Biochemist: The target is an antibiotic biosynthesis monooxygenase from Pseudomonadota, or possibly one domain of it. Its sequence is: MAIKFIVAVITAESGHADVVQKTLEAAVPVVRQEPGCLQYELHHDQSKPGRFVMVEQWQDAEALKLHSEAPAFRQLSGVLNGRASLDILDLAKIV

The binder is a nanobody, numbered sequentially rather than by an antibody scheme, and it starts as: EVQLVESGGGLVQAGGSLRLSCVASGITIFGRRMAWYRQPPGNERDWVATIRSSGTEYADSVKGRFTVSRDNAKNTLYLQMNSLEPEDTATYYCWDTLFDIWGQGTLVTVSS

Here is the predicted structure of the unmutated complex.
């Protein structure tokens, strides 16, 4: 089973950056305890206020699928909807 | 138990319109790259459109006639089809590209 490399780009709408950041921060310790989570690290884009990046690695596609179904991700998605855009990049590692 | 279920297909006269729905369960569609494909009778599945947070892309054959949208609150992807032609007759599928999940399809028949 191949490791799944994910980058999620979250761009807060005007006026929502603080709540978006706090929501993402709260999710990190919960998601890190999920089966097969190898990496879940939150970053802020220093050149664009309100843009956040989650860098993720999952043991396999099943672990990623379970994450996408998990209460933590559903709760996060519910808060972000209407407050931020989310773009999930499914990556293949070159080197 | 992730599922995608298409609906809204049927028989329509050339020049008419239909709106297809794809309801997702077991996952949220928020932030996902999703697509519509169609399979004309006796042919391979053809790409119709792809939607991402950054925008939507369309096959040349449907540009200006079809529009993809999503309603995150209803966890539903839509395909609005206008100015339908007999060549649009096909079974239409929605697809979640990340997990390679397809719906069962909904048949659209465009009569002349």
């Amino acid at each position: 089973m191949a490791i799944k490399f994910i980058v999620a780009v979250i761009t807060a709408e005007s006026g929502h950056a603080d709540v978006v950041q706090k929501t993402l921060e709260a999710a990190v310790p919960v998601v890190r305890q999920e089966p097969g989570c190898l990496q879940y690290e939150l970053h802020h884009d220093q050149s664009k206020p309100g843009r956040f990046v989650m860098v993720e690695q999952w043991q396999d596609a099943e672990a990623l699928k379970l994450h996408s179904e998990a209460p933590a991700f559903r709760q996060l998605s519910g808060v972000l909807n209407g407050r931020a855009s989310l773009d999930i990049l499914d990556l293949a590692k070159i080197v | 138990e992730v599922q995608l279920v298409e609906s809204g297909g049927g028989l329509v006269q050339a020049g008419g319109s239909l709106r297809l729905s794809c309801v997702a369960s077991g996952i949220t569609i928020f932030g996902r790259r999703m697509a519509w494909y169609r399979q004309p009778p006796g042919n391979e599945r053809d790409w119709v459109a792809t939607i991402r947070s950054s925008g939507t892309e369309y096959a040349d054959s449907v540009k200006g006639r079809f529009t993809v949208s999503r309603d995150n609150a209803k966890n539903t992807l839509y395909l609005q089809m206008n100015s339908l032609e007999p060549e649009d007759t096909a079974t239409y599928y929605c697809w979640d590209t990340l997990f390679d999940i397809w719906g069962q399809g909904t048949l659209v028949t465009v009569s002349s």

Where is the site?

Structural biologist: It spans the target's helical stretch from Ala61 to Leu80, loop residue Asn81 and the strand from Ala84 to Asp90, with Ile6 on another strand. All structures and outcomes here are computed, by comparing predicted interfaces, rather than measured.

Biochemist: The first step combines F30I in CDR1 with T97S in CDR3. What do the old residues touch?

Structural biologist: The starting nanobody has no reliable placement on the target, so neither has a known partner. The pair gives a poorer predicted binder, still without a settled pose, and the two effects cannot be separated. The start remains the parent sequence, our best design so far.

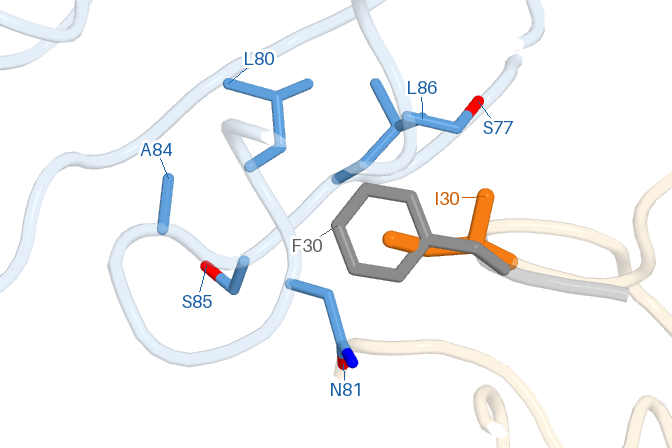
Close-up of F30I near target Ser77, Leu80 and Leu86, with the old side chain gray, the new one orange and target residues blue. In every panel, a dashed line is a polar contact in that particular model; the text follows the consensus of the predictions, so the two can differ.

Biochemist: What about F99Y, adding a hydroxyl to a CDR3 ring?

Structural biologist: Phe99 has no assignable contacts in this parent. The modelled interface deteriorates, and with the tyrosine variant also unplaced, contacts offer no explanation.

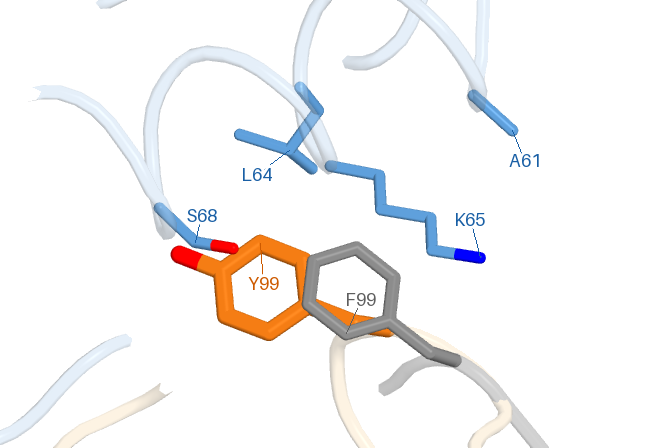
Close-up of F99Y with target Ala61, Leu64, Lys65 and Ser68.

Biochemist: R32T replaces a long, charged CDR1 side chain with a short polar one.

Structural biologist: Arg32 likewise has no defined partner. The modelled interface is essentially unchanged, so the parent stays. Thr32 grazes target Ile88, apparently too lightly to matter.

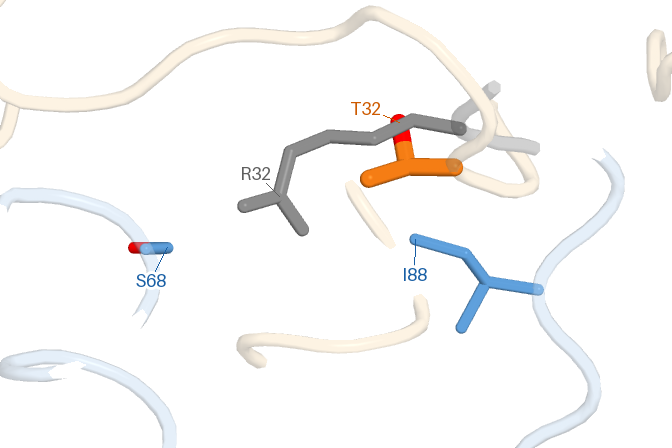
Close-up of R32T with target Ser68 and Ile88.

Biochemist: And F30V on its own?

Structural biologist: It trades the still unplaced ring for a small branched group, and makes a poorer predicted binder. The pose remains uncertain, though the loss of hydrophobic surface could contribute.

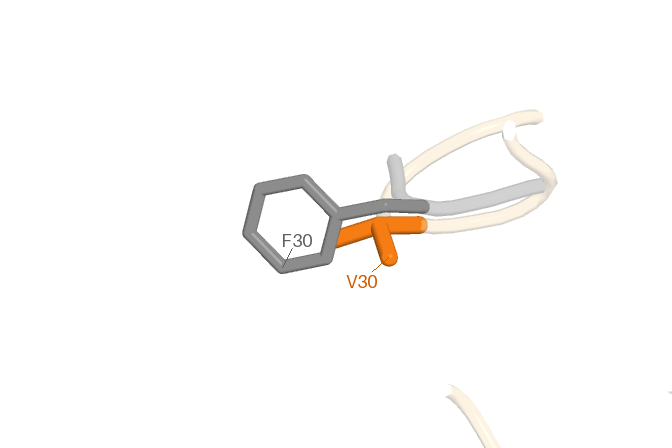
Close-up of F30V, with the old binder superposed on the new pose.

Biochemist: F30L keeps more of that bulk. How does it fare?

Structural biologist: Against the same unplaced Phe30, the modelled interface deteriorates, and no dependable pose emerges. Every aliphatic replacement so far has been part of a poorer design, hinting that the ring's size or shape matters.

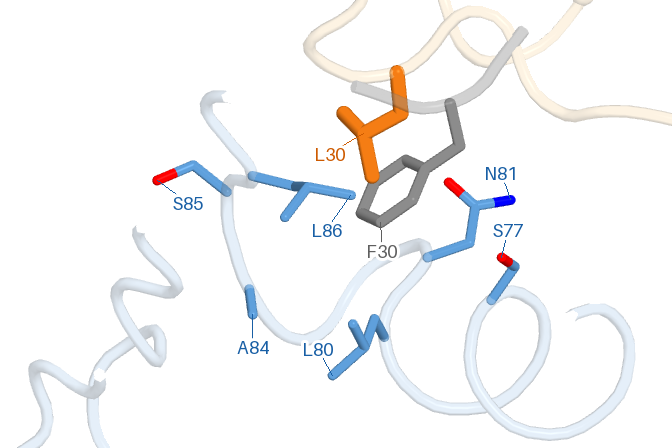
Close-up of F30L with target Ser77, Leu80, Asn81 and Leu86.

Biochemist: The next step pairs T28I in CDR1 with T97S.

Structural biologist: Neither threonine has established contacts. The modelled interface improves greatly, and this becomes the parent sequence. The nanobody now has a defined pose, with Ile28 against target Phe73, Arg74 and Ser77, while Ser97 makes no consistent contact. Isoleucine plausibly suits the aromatic ring and the hydrocarbon part of the arginine, but neither mutation is tested alone, so the gain belongs to the pair.

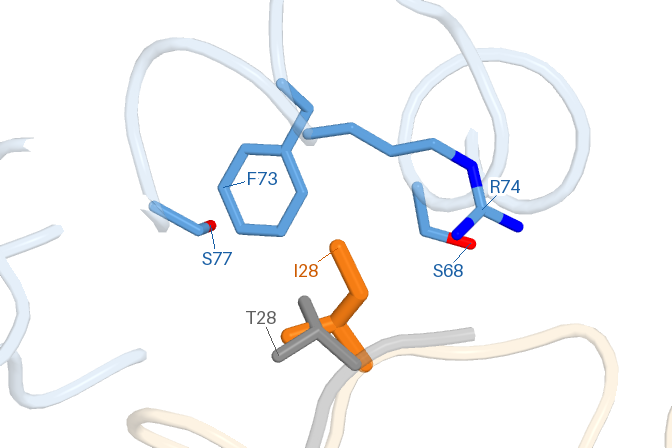
Close-up of T28I with target Ser68, Phe73, Arg74 and Ser77.

Biochemist: What does S53F do in CDR2?

Structural biologist: Ser53 hydrogen-bonds to the backbone of target Leu86 and rests against Asp87. The mutant is a much poorer predicted binder. Phe53 still meets Asp87, but the hydrogen bond is gone. A small hydroxyl-bearing residue probably fits this strand better than a bulky ring that cannot satisfy its polar backbone.

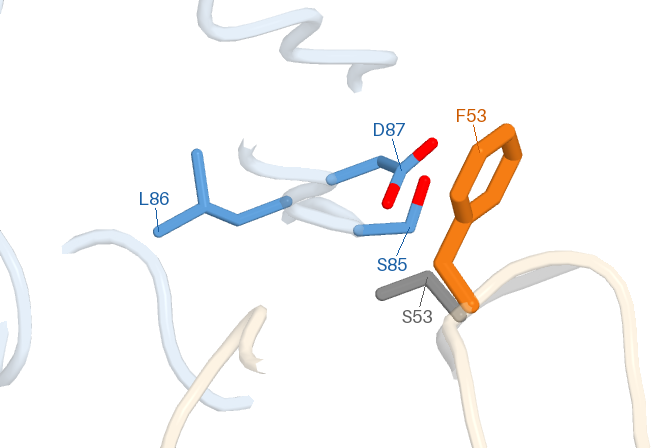
Close-up of S53F with target Ser85, Leu86 and Asp87.

Biochemist: Back to binder position 32, with R32H.

Structural biologist: In this parent, Arg32 only brushes target Ser68 and Ile88. Histidine gives a better predicted binder and is carried forward. His32 itself just grazes Ile88, but elsewhere binder Arg52 gains a hydrogen bond to the Ile88 backbone, Ser54 gains one to target Asp87, and Leu98 settles against Ile88. The benefit looks indirect, perhaps from better seating along the strand. Shortening alone may not explain it, since threonine made no difference in the earlier parent.

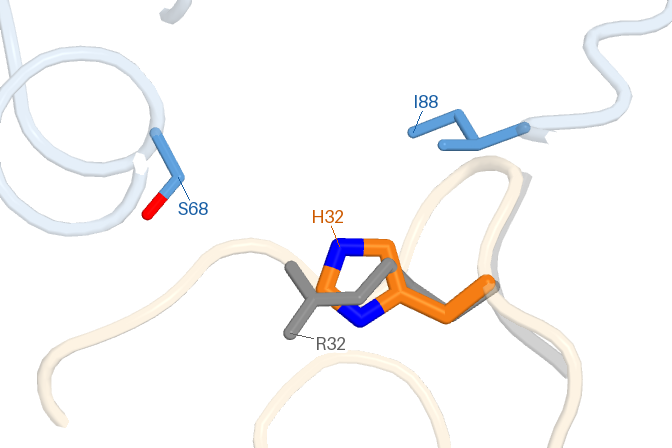
Close-up of R32H with target Ser68 and Ile88.

Biochemist: Now two tyrosines in CDR1, I27Y and H32Y.

Structural biologist: Ile27 lightly touches target Ser68 and Glu69, and His32 has its faint contact with Ile88. The modelled interface deteriorates sharply, and the nanobody loses its defined placement. Larger rings may crowd the loop, although either mutation could be responsible.

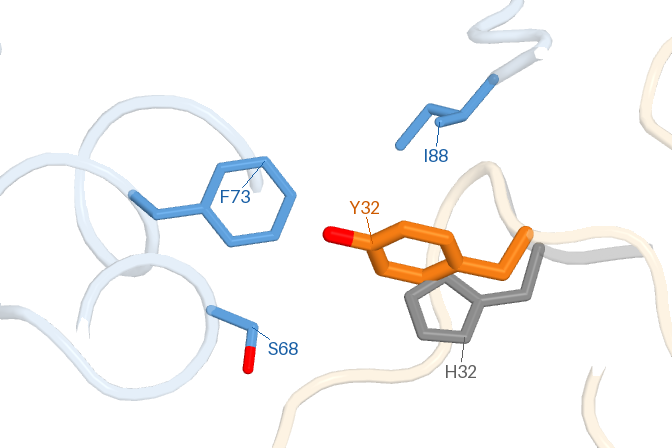
Close-up of H32Y with target Ser68, Phe73 and Ile88.

Biochemist: S54T adds just a methyl group.

Structural biologist: Ser54 hydrogen-bonds to target Asp87 through both backbone and side chain. The mutant is about as good a predicted binder, and the parent is retained. Thr54 only skims Asp87, so those bonds seem to contribute less than one might expect.

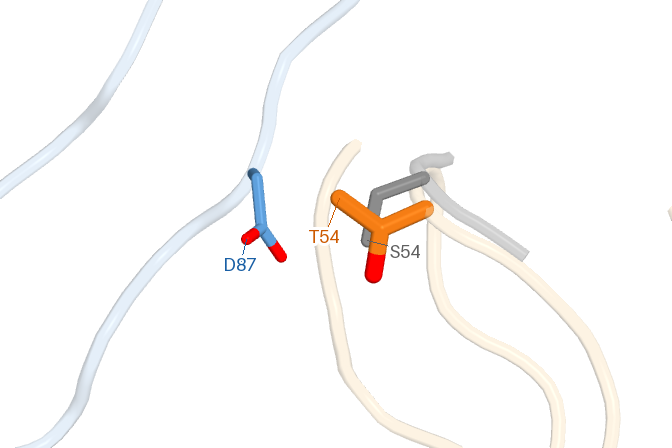
Close-up of S54T with target Asp87.

Biochemist: What happens with F30T and S54G together?

Structural biologist: Phe30 now lies against target Ser77, Leu80 and Leu86, while Ser54 has its bonds to Asp87. This is a far poorer predicted binder, with no trustworthy pose. A small polar residue would cover those leucines badly, and glycine could loosen CDR2, but this step cannot distinguish the two effects.

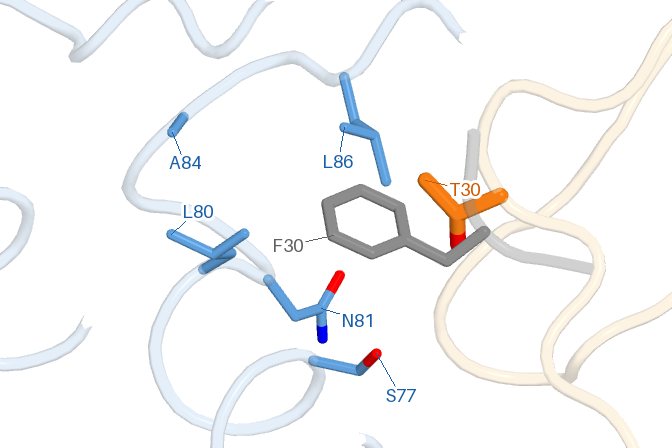
Close-up of F30T with target Ser77, Leu80, Asn81 and Leu86.

Biochemist: And F30V combined with F99L?

Structural biologist: Phe30 covers that same patch, and Phe99 sits against target Leu64, Lys65 and Ser68. The modelled interface deteriorates. Val30 keeps Ser77 and Leu86 but misses Leu80, while Leu99 keeps Leu64 and Lys65 but misses Ser68. Elsewhere, binder Val2 meets target Glu69, Ile27 leans on Ser68, and Ile28 forms a backbone-to-backbone hydrogen bond with Ser68, while Ser54 loses its side-chain bond to Asp87. The new contacts apparently fail to make up for the losses.

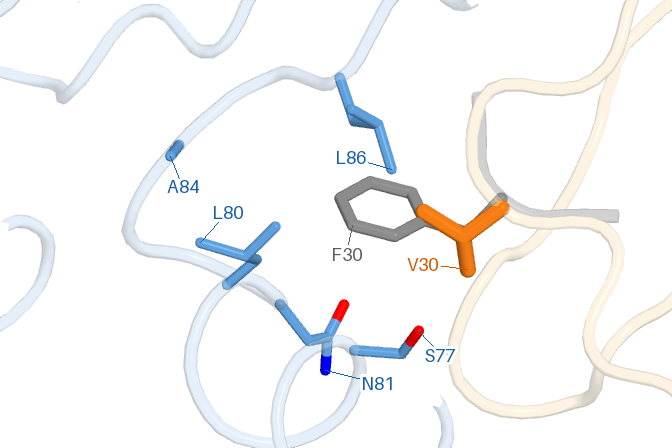
Close-up of F30V with target Ser77, Leu80, Ala84 and Leu86.

Biochemist: G26Y puts a ring at the start of CDR1.

Structural biologist: Gly26 makes only glancing contact with target Glu69. With tyrosine, the modelled interface deteriorates severely and the pose becomes uncertain. Glycine takes little room and allows backbone angles that other residues resist, and the loop may need either property.

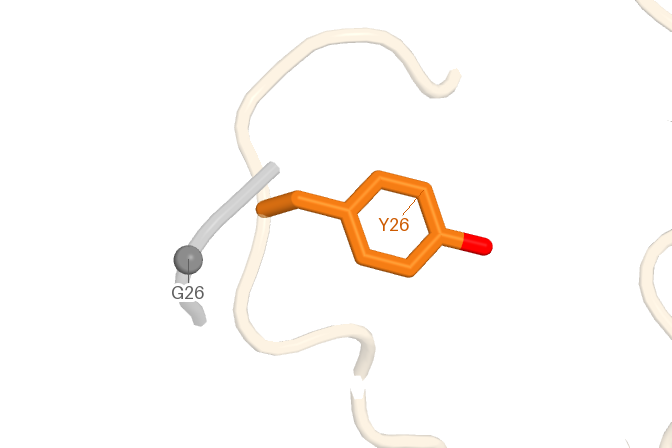
Close-up of G26Y, with only the binder drawn.

Biochemist: What does F99L do alone?

Structural biologist: It replaces the ring lying on target Leu64, Lys65 and Ser68, and the modelled interface holds about level, so Phe99 stays. Leu99 retains Leu64 and Lys65, and binder Val2, Ile27, Ile28 and Ser54 show the same contact changes as in the F30V combination. Leucine therefore seems adequate here, which points to F30V, and probably its lost reach to target Leu80, as the cost in that pair.

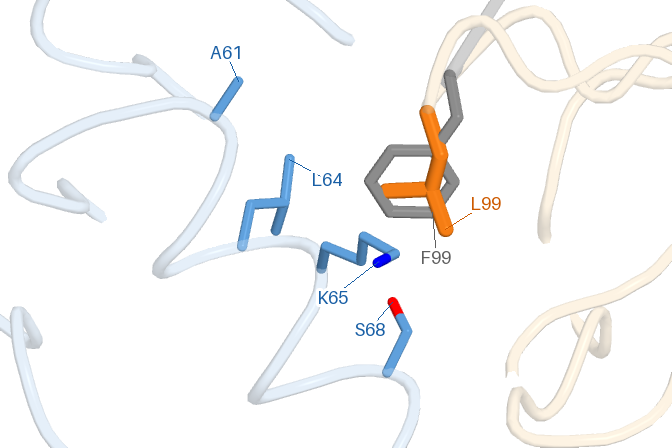
Close-up of F99L with target Ala61, Leu64, Lys65 and Ser68.

Biochemist: Then I27T, which keeps the branching but adds polarity.

Structural biologist: Ile27 is only in passing contact with target Ser68 and Glu69. The modelled interface improves, making this the parent sequence. Thr27 hydrogen-bonds to Ser68. Binder Ile28 gains a backbone-to-backbone bond with Ser68 and contact with Glu69, and Ser53 now meets target Ser85. The Ile28 bond also appeared with F99L without a net gain, so the threonine hydroxyl, matched to a polar partner, is a likely contributor.

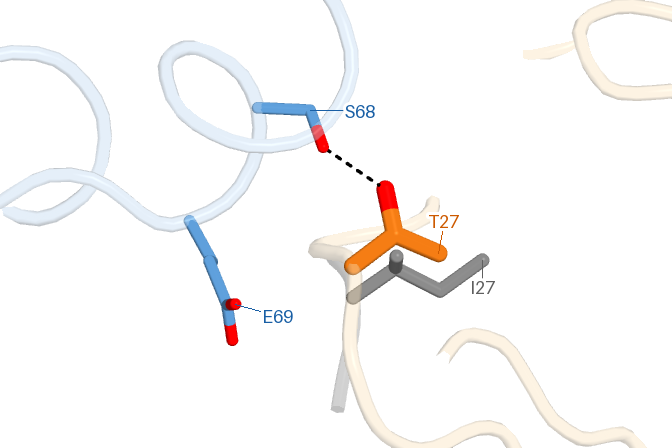
Close-up of I27T with target Ser68 and Glu69.

Biochemist: How about G26I next door?

Structural biologist: Gly26 now lightly brushes target Lys65, Ser68 and Glu69. Isoleucine makes a much poorer predicted binder. Ile26 presses against Glu69, but Thr27 loses its bond to Ser68 and Ile28 loses contact with Glu69. Binder Ser53 shifts its packing from target Ser85 to Asp87. As with tyrosine, a bulky side chain here probably disturbs how CDR1 sits.

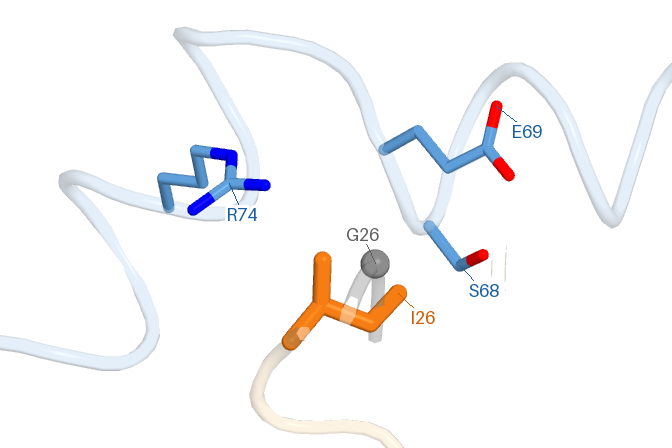
Close-up of G26I with target Ser68, Glu69 and Arg74, the old binder superposed on the new pose.

Biochemist: Which design comes out best overall?

Structural biologist: The one carrying I27T, T28I, R32H and T97S. It is a far better predicted binder than the start, with a confidently modelled interface. Its sequence is: EVQLVESGGGLVQAGGSLRLSCVASGTIIFGHRMAWYRQPPGNERDWVATIRSSGTEYADSVKGRFTVSRDNAKNTLYLQMNSLEPEDTATYYCWDSLFDIWGQGTLVTVSS

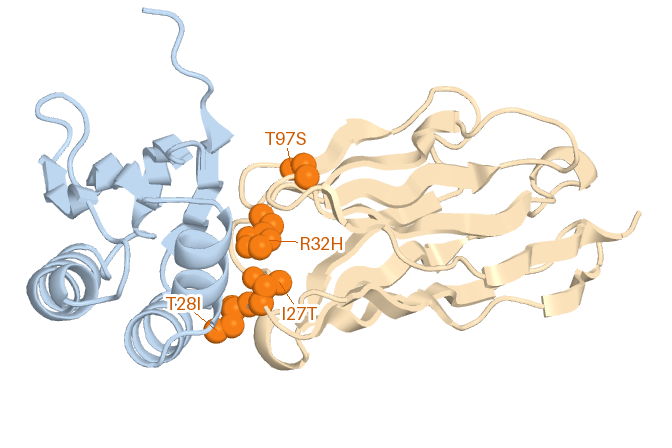
The whole final complex, with the target pale blue, the binder pale orange and the side chains that differ from the start as orange spheres.

Biochemist: So what does this target want from a binder?

Structural biologist: The predictions favor hydrophobic cover on the helices, with hydrogen bonds at target Ser68 and along the strand. In CDR1, that means a small hydroxyl-bearing residue at 27 for Ser68, and phenylalanine at 30 for Ser77, Leu80 and Leu86. Ile28, which arrived together with Ser97, covers target Glu69, Phe73 and Arg74. Histidine is favored over arginine at binder position 32, probably indirectly.

Along the strand, binder Gly31 pairs its backbone with target Ile88, and Ser53 bonds to Leu86 and Asp87. Binder position 54 accepts serine or threonine. In CDR3, Leu98 covers target Leu64, Ile88 and Asp90, while position 99 suits phenylalanine or leucine against Leu64 and Lys65. The framework contributes too, with Val2 on target Lys65 and Asn72 bonded to target Asn81, though neither is varied.

The predictions argue against putting bulk in place of binder Gly26 or Ser53, shrinking Phe30, and placing tyrosines at 27 and 32 together. Tyrosine at 99 is also disfavored, though only tested before the nanobody had a defined pose.